Q: How does a small helical protein grip a site made largely of exposed strands, where greasy side chains lie among charged ones? It has to cover the former without stranding the latter away from water. The target here is the bacterial nitrogen fixation protein NifT, and the binder is a 92-residue minibinder.

Target sequence: MKVMIRKTATGHSAYVAKKDLEELIVEMENPALWGGKVTLANGWQLELPAMAADTPLPITVEARKL

Starting binder sequence: GGGELEEMSEEEAINVLIETHPDFLREFLRRKGGRVSVADAAQAGYELAIRFYEEMKKRDPKLARRVYRFMAETDFSEAALVFFEILRRFAQ

In silico complex, binder last:
Amino acid sequence: MKVMIRKTATGHSAYVAKKDLEELIVEMENPALWGGKVTLANGWQLELPAMAADTPLPITVEARKL
Amino acid sequence: GGGELEEMSEEEAINVLIETHPDFLREFLRRKGGRVSVADAAQAGYELAIRFYEEMKKRDPKLARRVYRFMAETDFSEAALVFFEILRRFAQ
């Protein structure tokens, strides 16, 4: 599913456009964000693709809901 | 309801963003000096949509969400093309 990742004042958020759903990212398996599992505030878990650690935000990526 | 948004065409999104954020576009062009990479254009497109959403979400929440959703469903390469078209029309 397509997910837009952006930086917020307190961390990061994920927007799932098909669901019109925006949630804070509350846990990150990889502290650099990319290439691992993230947990959203609603309990969803997404696997994010591998990207460079300095990837500019915001960006839309293809993520897999676990 | 809020879960059923009318789709927004690329034409509608472009027109709204040019009309509401000309200062963003002028500053972008000034900073880049006329050379705009695909990556710069794509990121600017996403940032512009987020800025529109944050500014408009209380005044016109449906429009704000339609523009945000349009850009958020646009992949990186397509976001660049949309932003190049925004710049092209803005410069007219």

A: Single replacements can probe that balance, each judged against the current lead, which at first is the starting design. All structures and binding effects here are inferred by computation, not measured.

Q: What does E54K, a charge reversal in binder helix 3, do?

A: E54 has no assignable partner, since the starting design has no reliable placement on NifT. Computed binding goes down. The variant cannot be placed either, so contacts offer no explanation.

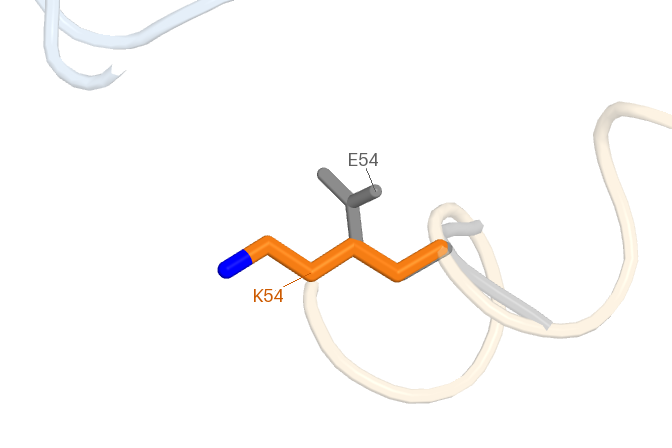
E54K is shown with the old side chain gray and the new one orange; target residues, blue in the close-ups, are too distant to appear here. Only one of the repeated predictions is pictured each time, with dashes for its possible hydrogen bonds; the text counts only contacts that most of the models share.

Q: And F76E, in binder helix 5?

A: The partners of F76 are likewise unknown, and predicted binding is reduced. Trading a ring for a carboxylate leaves the docking uncertain and the cause unclear.

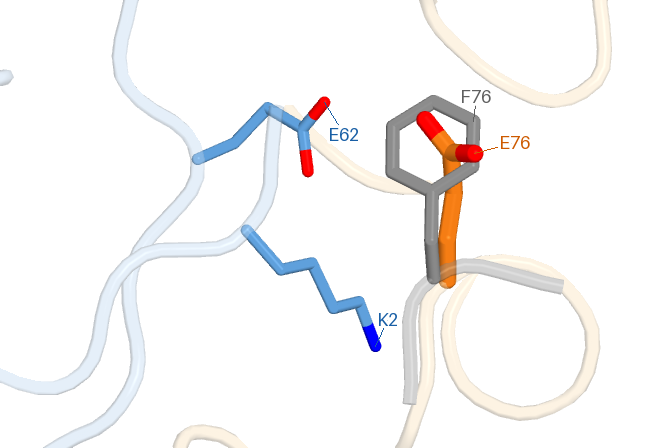
F76E is shown with target K2 and E62.

Q: What about I50K, which puts a charge at a hydrophobic position in helix 3?

A: I50 has no dependable contacts in the starting design. The variant is inferior by the score, and again there is no settled complex to interpret.

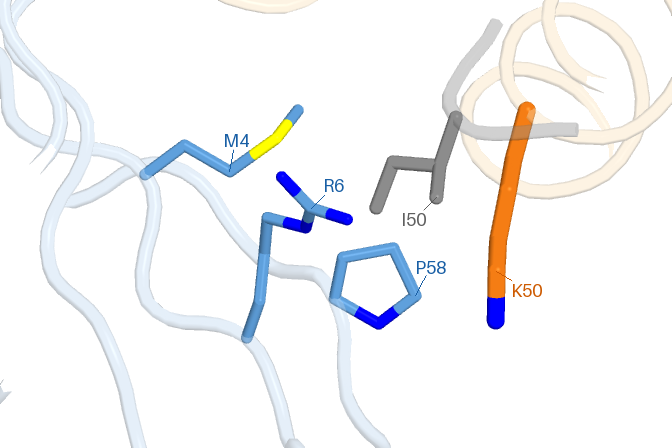
I50K is shown with target M4, R6 and P58.

Q: A72L enlarges a side chain in binder helix 4. How does it fare?

A: What A72 touches is also unresolved. Computed binding goes down with leucine, and the binder's position stays undefined. The starting design remains the current lead.

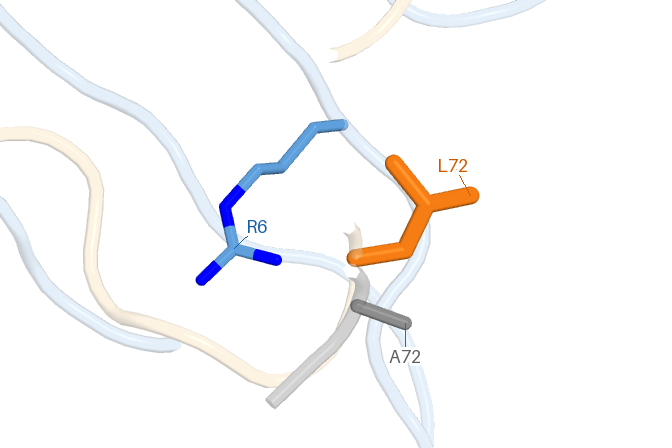
A72L is shown with target R6.

Q: What happens with Y68L, in the same helix?

A: Y68 has no trustworthy contacts to compare. Predicted binding is improved, and this design becomes the current lead. The binder now adopts a definite position, with L68 against target M4 and Y15. Leucine plausibly suits the nonpolar surface that the methionine and the tyrosine ring form together.

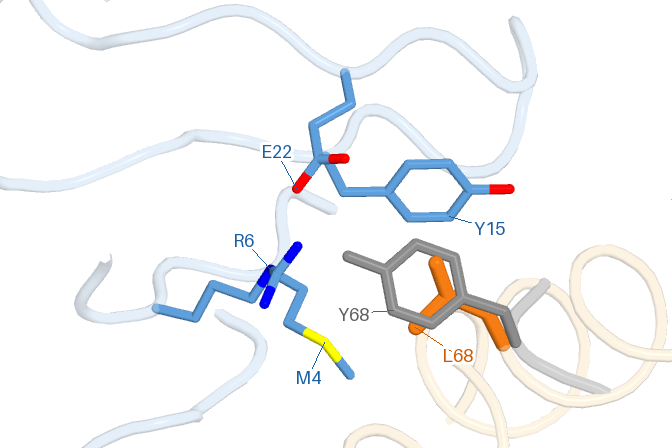
Y68L is shown with target M4, R6, Y15 and E22.

Q: With L68 resting on target M4 and Y15, what does L68F do?

A: Predicted binding is reduced, and the docking becomes uncertain again. Phenylalanine is hydrophobic too, so shape may matter: in this background, neither aromatic ring settles the binder as leucine does. L68 stays.

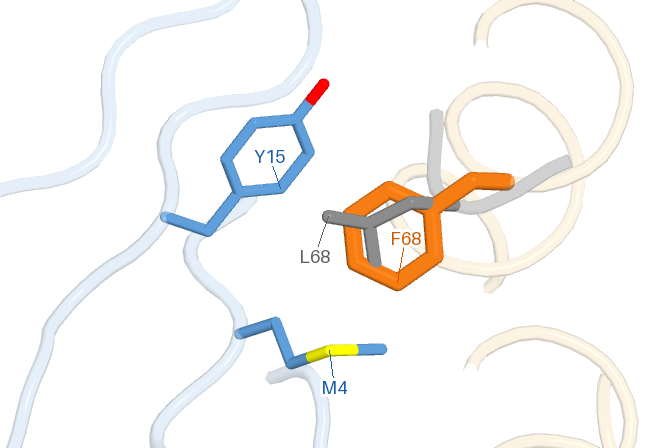
L68F is shown with target M4 and Y15.

Q: Its neighbor R69 lies against target Y15 and A17. How does R69L compare?

A: Computed binding goes down sharply, and the complex loses its defined arrangement. Arginine's reach or its polar tip may supply something that leucine cannot, though there are no reliable new contacts to confirm it.

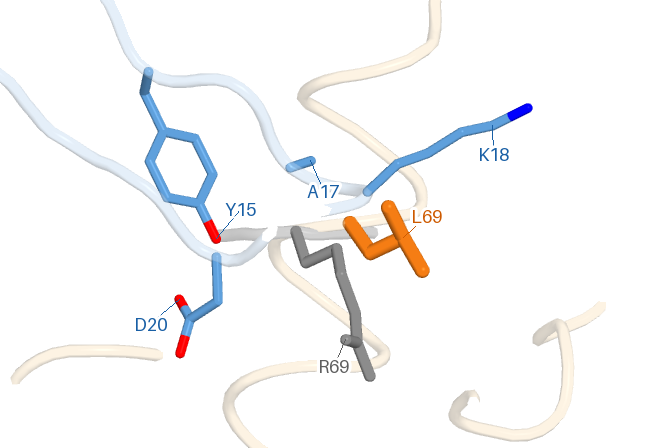
R69L is shown with target Y15, A17, K18 and D20.

Q: In the current lead, binder F76 touches target I59. What comes of F76P?

A: This design is superior by the score, making Y68L+F76P the current lead. P76 touches the same I59, so the contacts do not explain the gain. Proline restricts the backbone and often suits the beginning of a helix, so it may steady helix 5 while keeping a nonpolar contact.

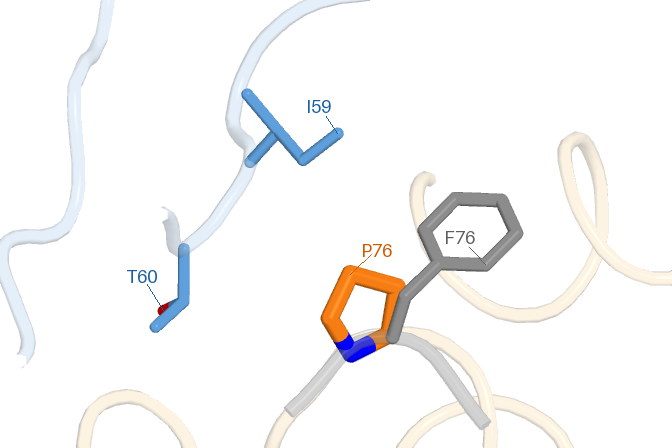
F76P is shown with target I59 and T60.

Q: Binder E47, in helix 3, leans on target P58. What about E47Y?

A: Predicted binding is essentially unchanged. The tyrosine only grazes P58, while a salt bridge appears between binder E78 and target K2. The two shifts may offset each other, and the replacement is not carried forward.

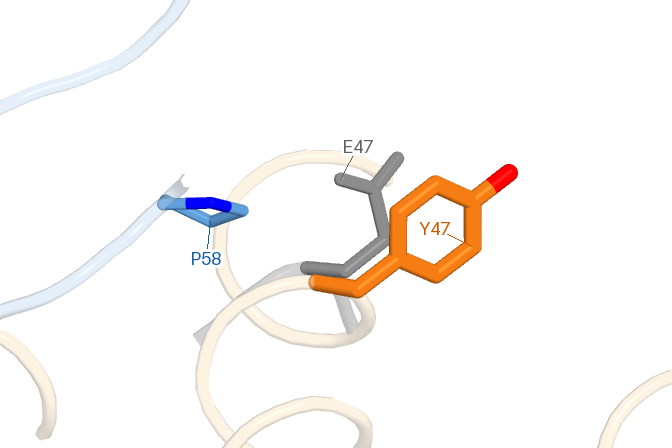
E47Y is shown with target P58.

Q: What does A72D replace at the interface, and with what effect?

A: Binder A72 nestles against target M4 and Y15, and its backbone hydrogen-bonds to target T60. With aspartate, predicted binding is greatly reduced, and no dependable docking remains. The likely cost is pressing a carboxylate onto a nonpolar patch, where it must shed water with little compensation.

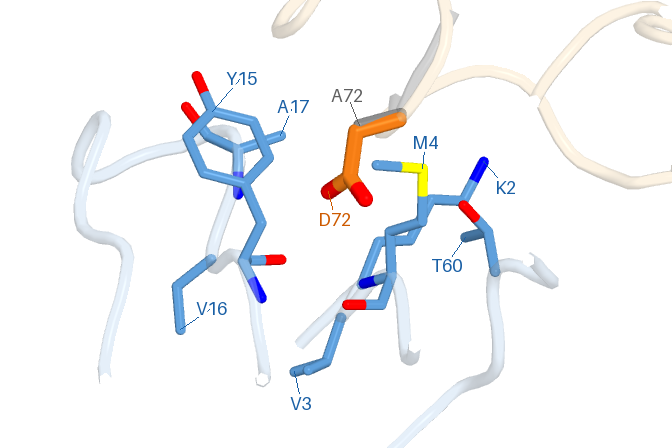
A72D is shown with target residues including M4, Y15 and T60.

Q: Binder E54 now forms a salt bridge with target R6. How does E54N turn out?

A: It is inferior by the score. The shorter, neutral asparagine holds no lasting contact with the target. Binder R65 comes to rest on target D20, but that apparently does not repay the lost charge pair.

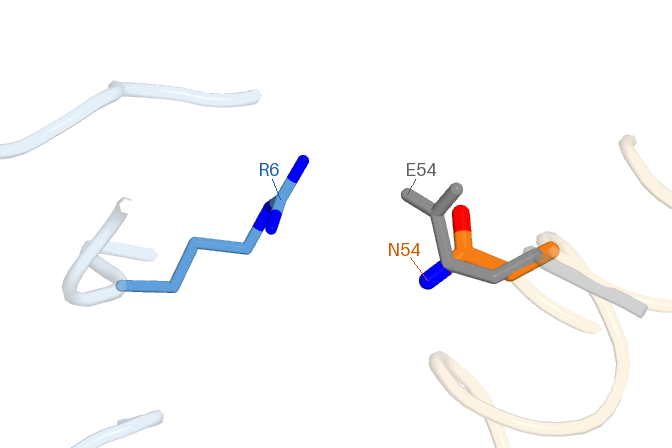
E54N is shown with target R6.

Q: L68R puts a charge where leucine meets target M4 and Y15. What follows?

A: Computed binding goes up by a large margin, and the current lead now carries R68 and P76. R68 still lies along Y15 and forms salt bridges with target D20 and E22. Its hydrocarbon stem probably does part of leucine's job while its guanidinium group engages both acids. That seems to outweigh losing the M4 contact and a backbone hydrogen bond from binder E73 to target K2.

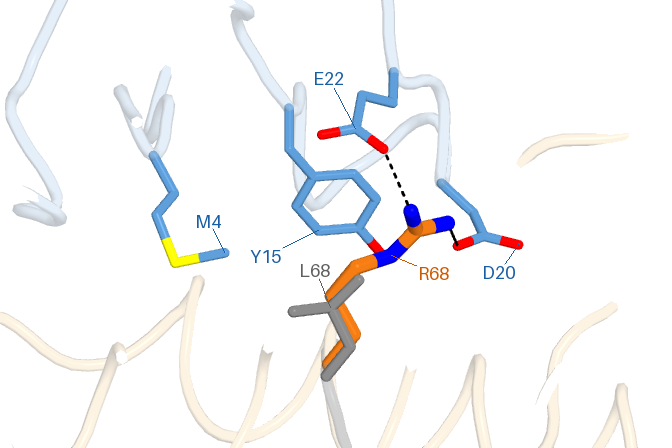
L68R is shown with target M4, Y15, D20 and E22.

Q: R68K keeps the positive charge at the position touching target Y15, D20 and E22. What is the result?

A: Predicted binding is strongly reduced. K68 touches target M4 and Y15 and pairs with E22, but misses D20 and sits near the positive target R6. Binder R69 also picks up a Y15 contact. Charge alone appears insufficient, perhaps because lysine's compact tip cannot span the acids as arginine's broad one does.

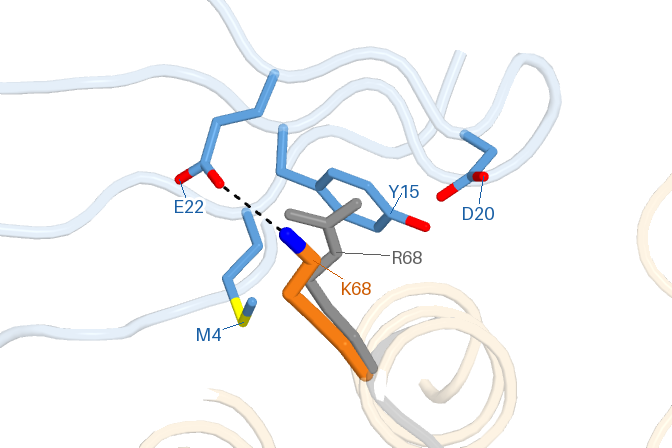
R68K is shown with target M4, Y15, D20 and E22.

Q: Back at binder E47, which still touches target P58, what does E47I do?

A: The design is far inferior by the score. Isoleucine keeps the P58 contact, but binder Q43 loses its own, and binder L5 leaves target D20, although the backbone bond from binder E73 to target K2 returns. Since tyrosine is tolerated in the earlier lead, lost charge is an incomplete explanation. The beta-branched shape may shift how helix 3 sits.

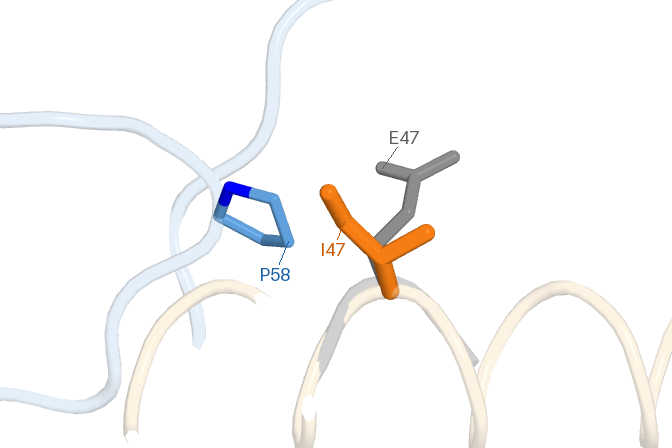
E47I is shown with target P58.

Q: And R69T?

A: In the current lead, binder R69 rests on target A17 and hydrogen-bonds to its backbone. With threonine, computed binding goes down steeply. T69 bonds to target Y15 instead; binder E73 regains its bond to target K2, and binder L5 loses target D20. Threonine is probably too short to reach A17, and the substitute bonds seem not to compensate.

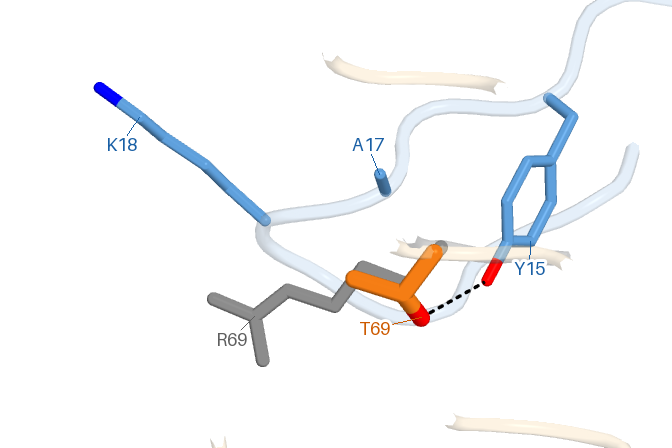
R69T is shown with target Y15, A17 and K18.

Q: R68Y restores the original tyrosine where arginine engages target Y15, D20 and E22. How does that go?

A: Predicted binding is much reduced. With P76 present, the tyrosine design does have a defined position: Y68 contacts target M4, Y15 and E22 and hydrogen-bonds to R6 and E22. A ring can therefore fit, but its neutral contacts appear to be worth less than arginine's salt bridges.

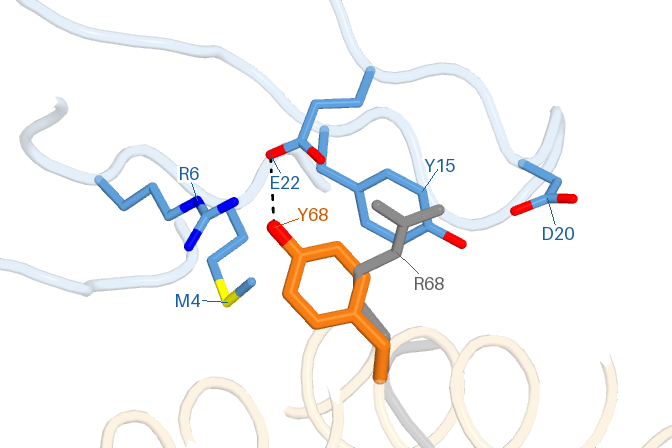
R68Y is shown with target M4, R6, Y15, D20 and E22.

Q: What does R69L do in the current lead, where R69 holds target A17 and its backbone?

A: Computed binding again goes down a long way. Leucine finds no stable partner, though backbone hydrogen bonds appear from binder M71 to target T60 and from binder E73 to target K2. Taken with threonine, this suggests that position 69 needs both length and a hydrogen-bond donor.

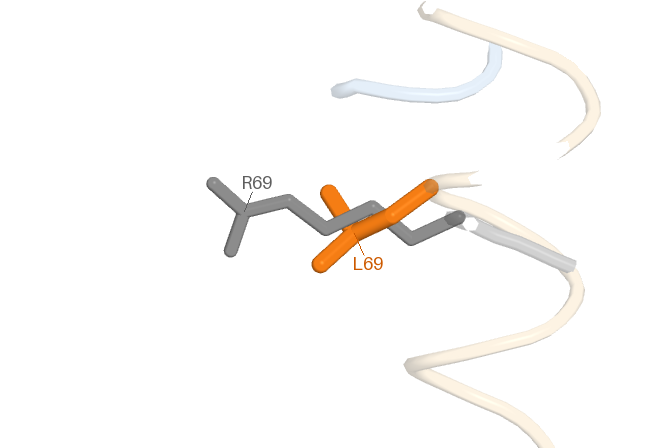
R69L is shown with no target residue near enough to draw.

Q: And E54K in this background, with binder E54 paired to target R6?

A: By the score, it is markedly inferior. K54 forms a salt bridge with target E22 but brings its charge close to R6. Nearby contacts rearrange: binder I50 moves from target P58 to Y15, and binder Y53 touches and hydrogen-bonds to target D20, which loses its contact with binder L5 and its salt bridge with binder R65. Turning attraction to R6 into repulsion likely drives the disruption.

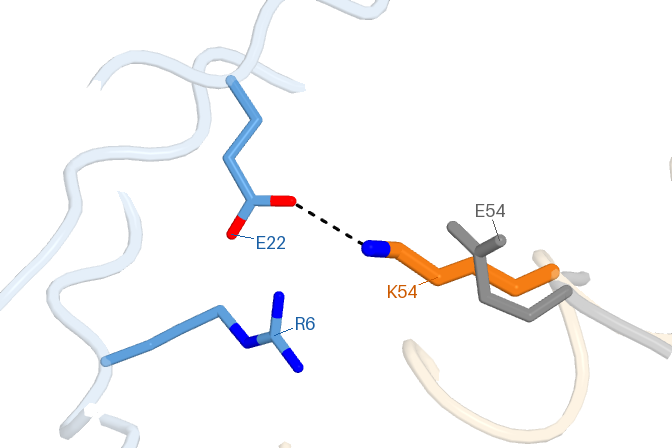
E54K is shown with target R6 and E22.

Q: Which design is best overall?

A: It is Y68R+F76P relative to the start, with position 68 reached by way of leucine. Its predicted binding is greatly improved and its interface is modelled with confidence, though whether it really binds is unknown.

Final binder sequence: GGGELEEMSEEEAINVLIETHPDFLREFLRRKGGRVSVADAAQAGYELAIRFYEEMKKRDPKLARRVRRFMAETDPSEAALVFFEILRRFAQ

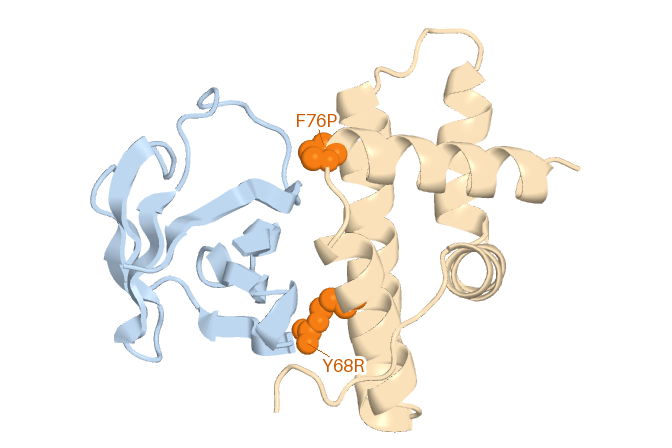
The whole complex is shown with the target pale blue, the binder pale orange and the side chains of Y68R+F76P as orange spheres.

Q: So what does NifT want from a binder?

A: The predictions favor a nonpolar center bordered by matched charges, presented mainly by binder helices 3 and 4. In the center, binder Y46, I50 and A72 cover target M4, with a small, uncharged residue preferred at 72. Binder Q43 and E47 meet the target loop around P58, and proline is favored at binder position 76, beside target I59. The roles of Q43 and Y46 rest on modelled contacts alone, since neither is replaced.

At the border, the predictions favor arginine at binder position 68 for target Y15, D20 and E22, arginine at 69 for the target A17 backbone, and glutamate at 54 for target R6. Binder R65 adds a salt bridge to target D20. On the binder, they argue against aspartate at 72, isoleucine at 47, lysine or asparagine at 54, and shorter side chains at 69. At 68, even lysine is a poor substitute, so the shape of a charged group appears to matter along with its sign.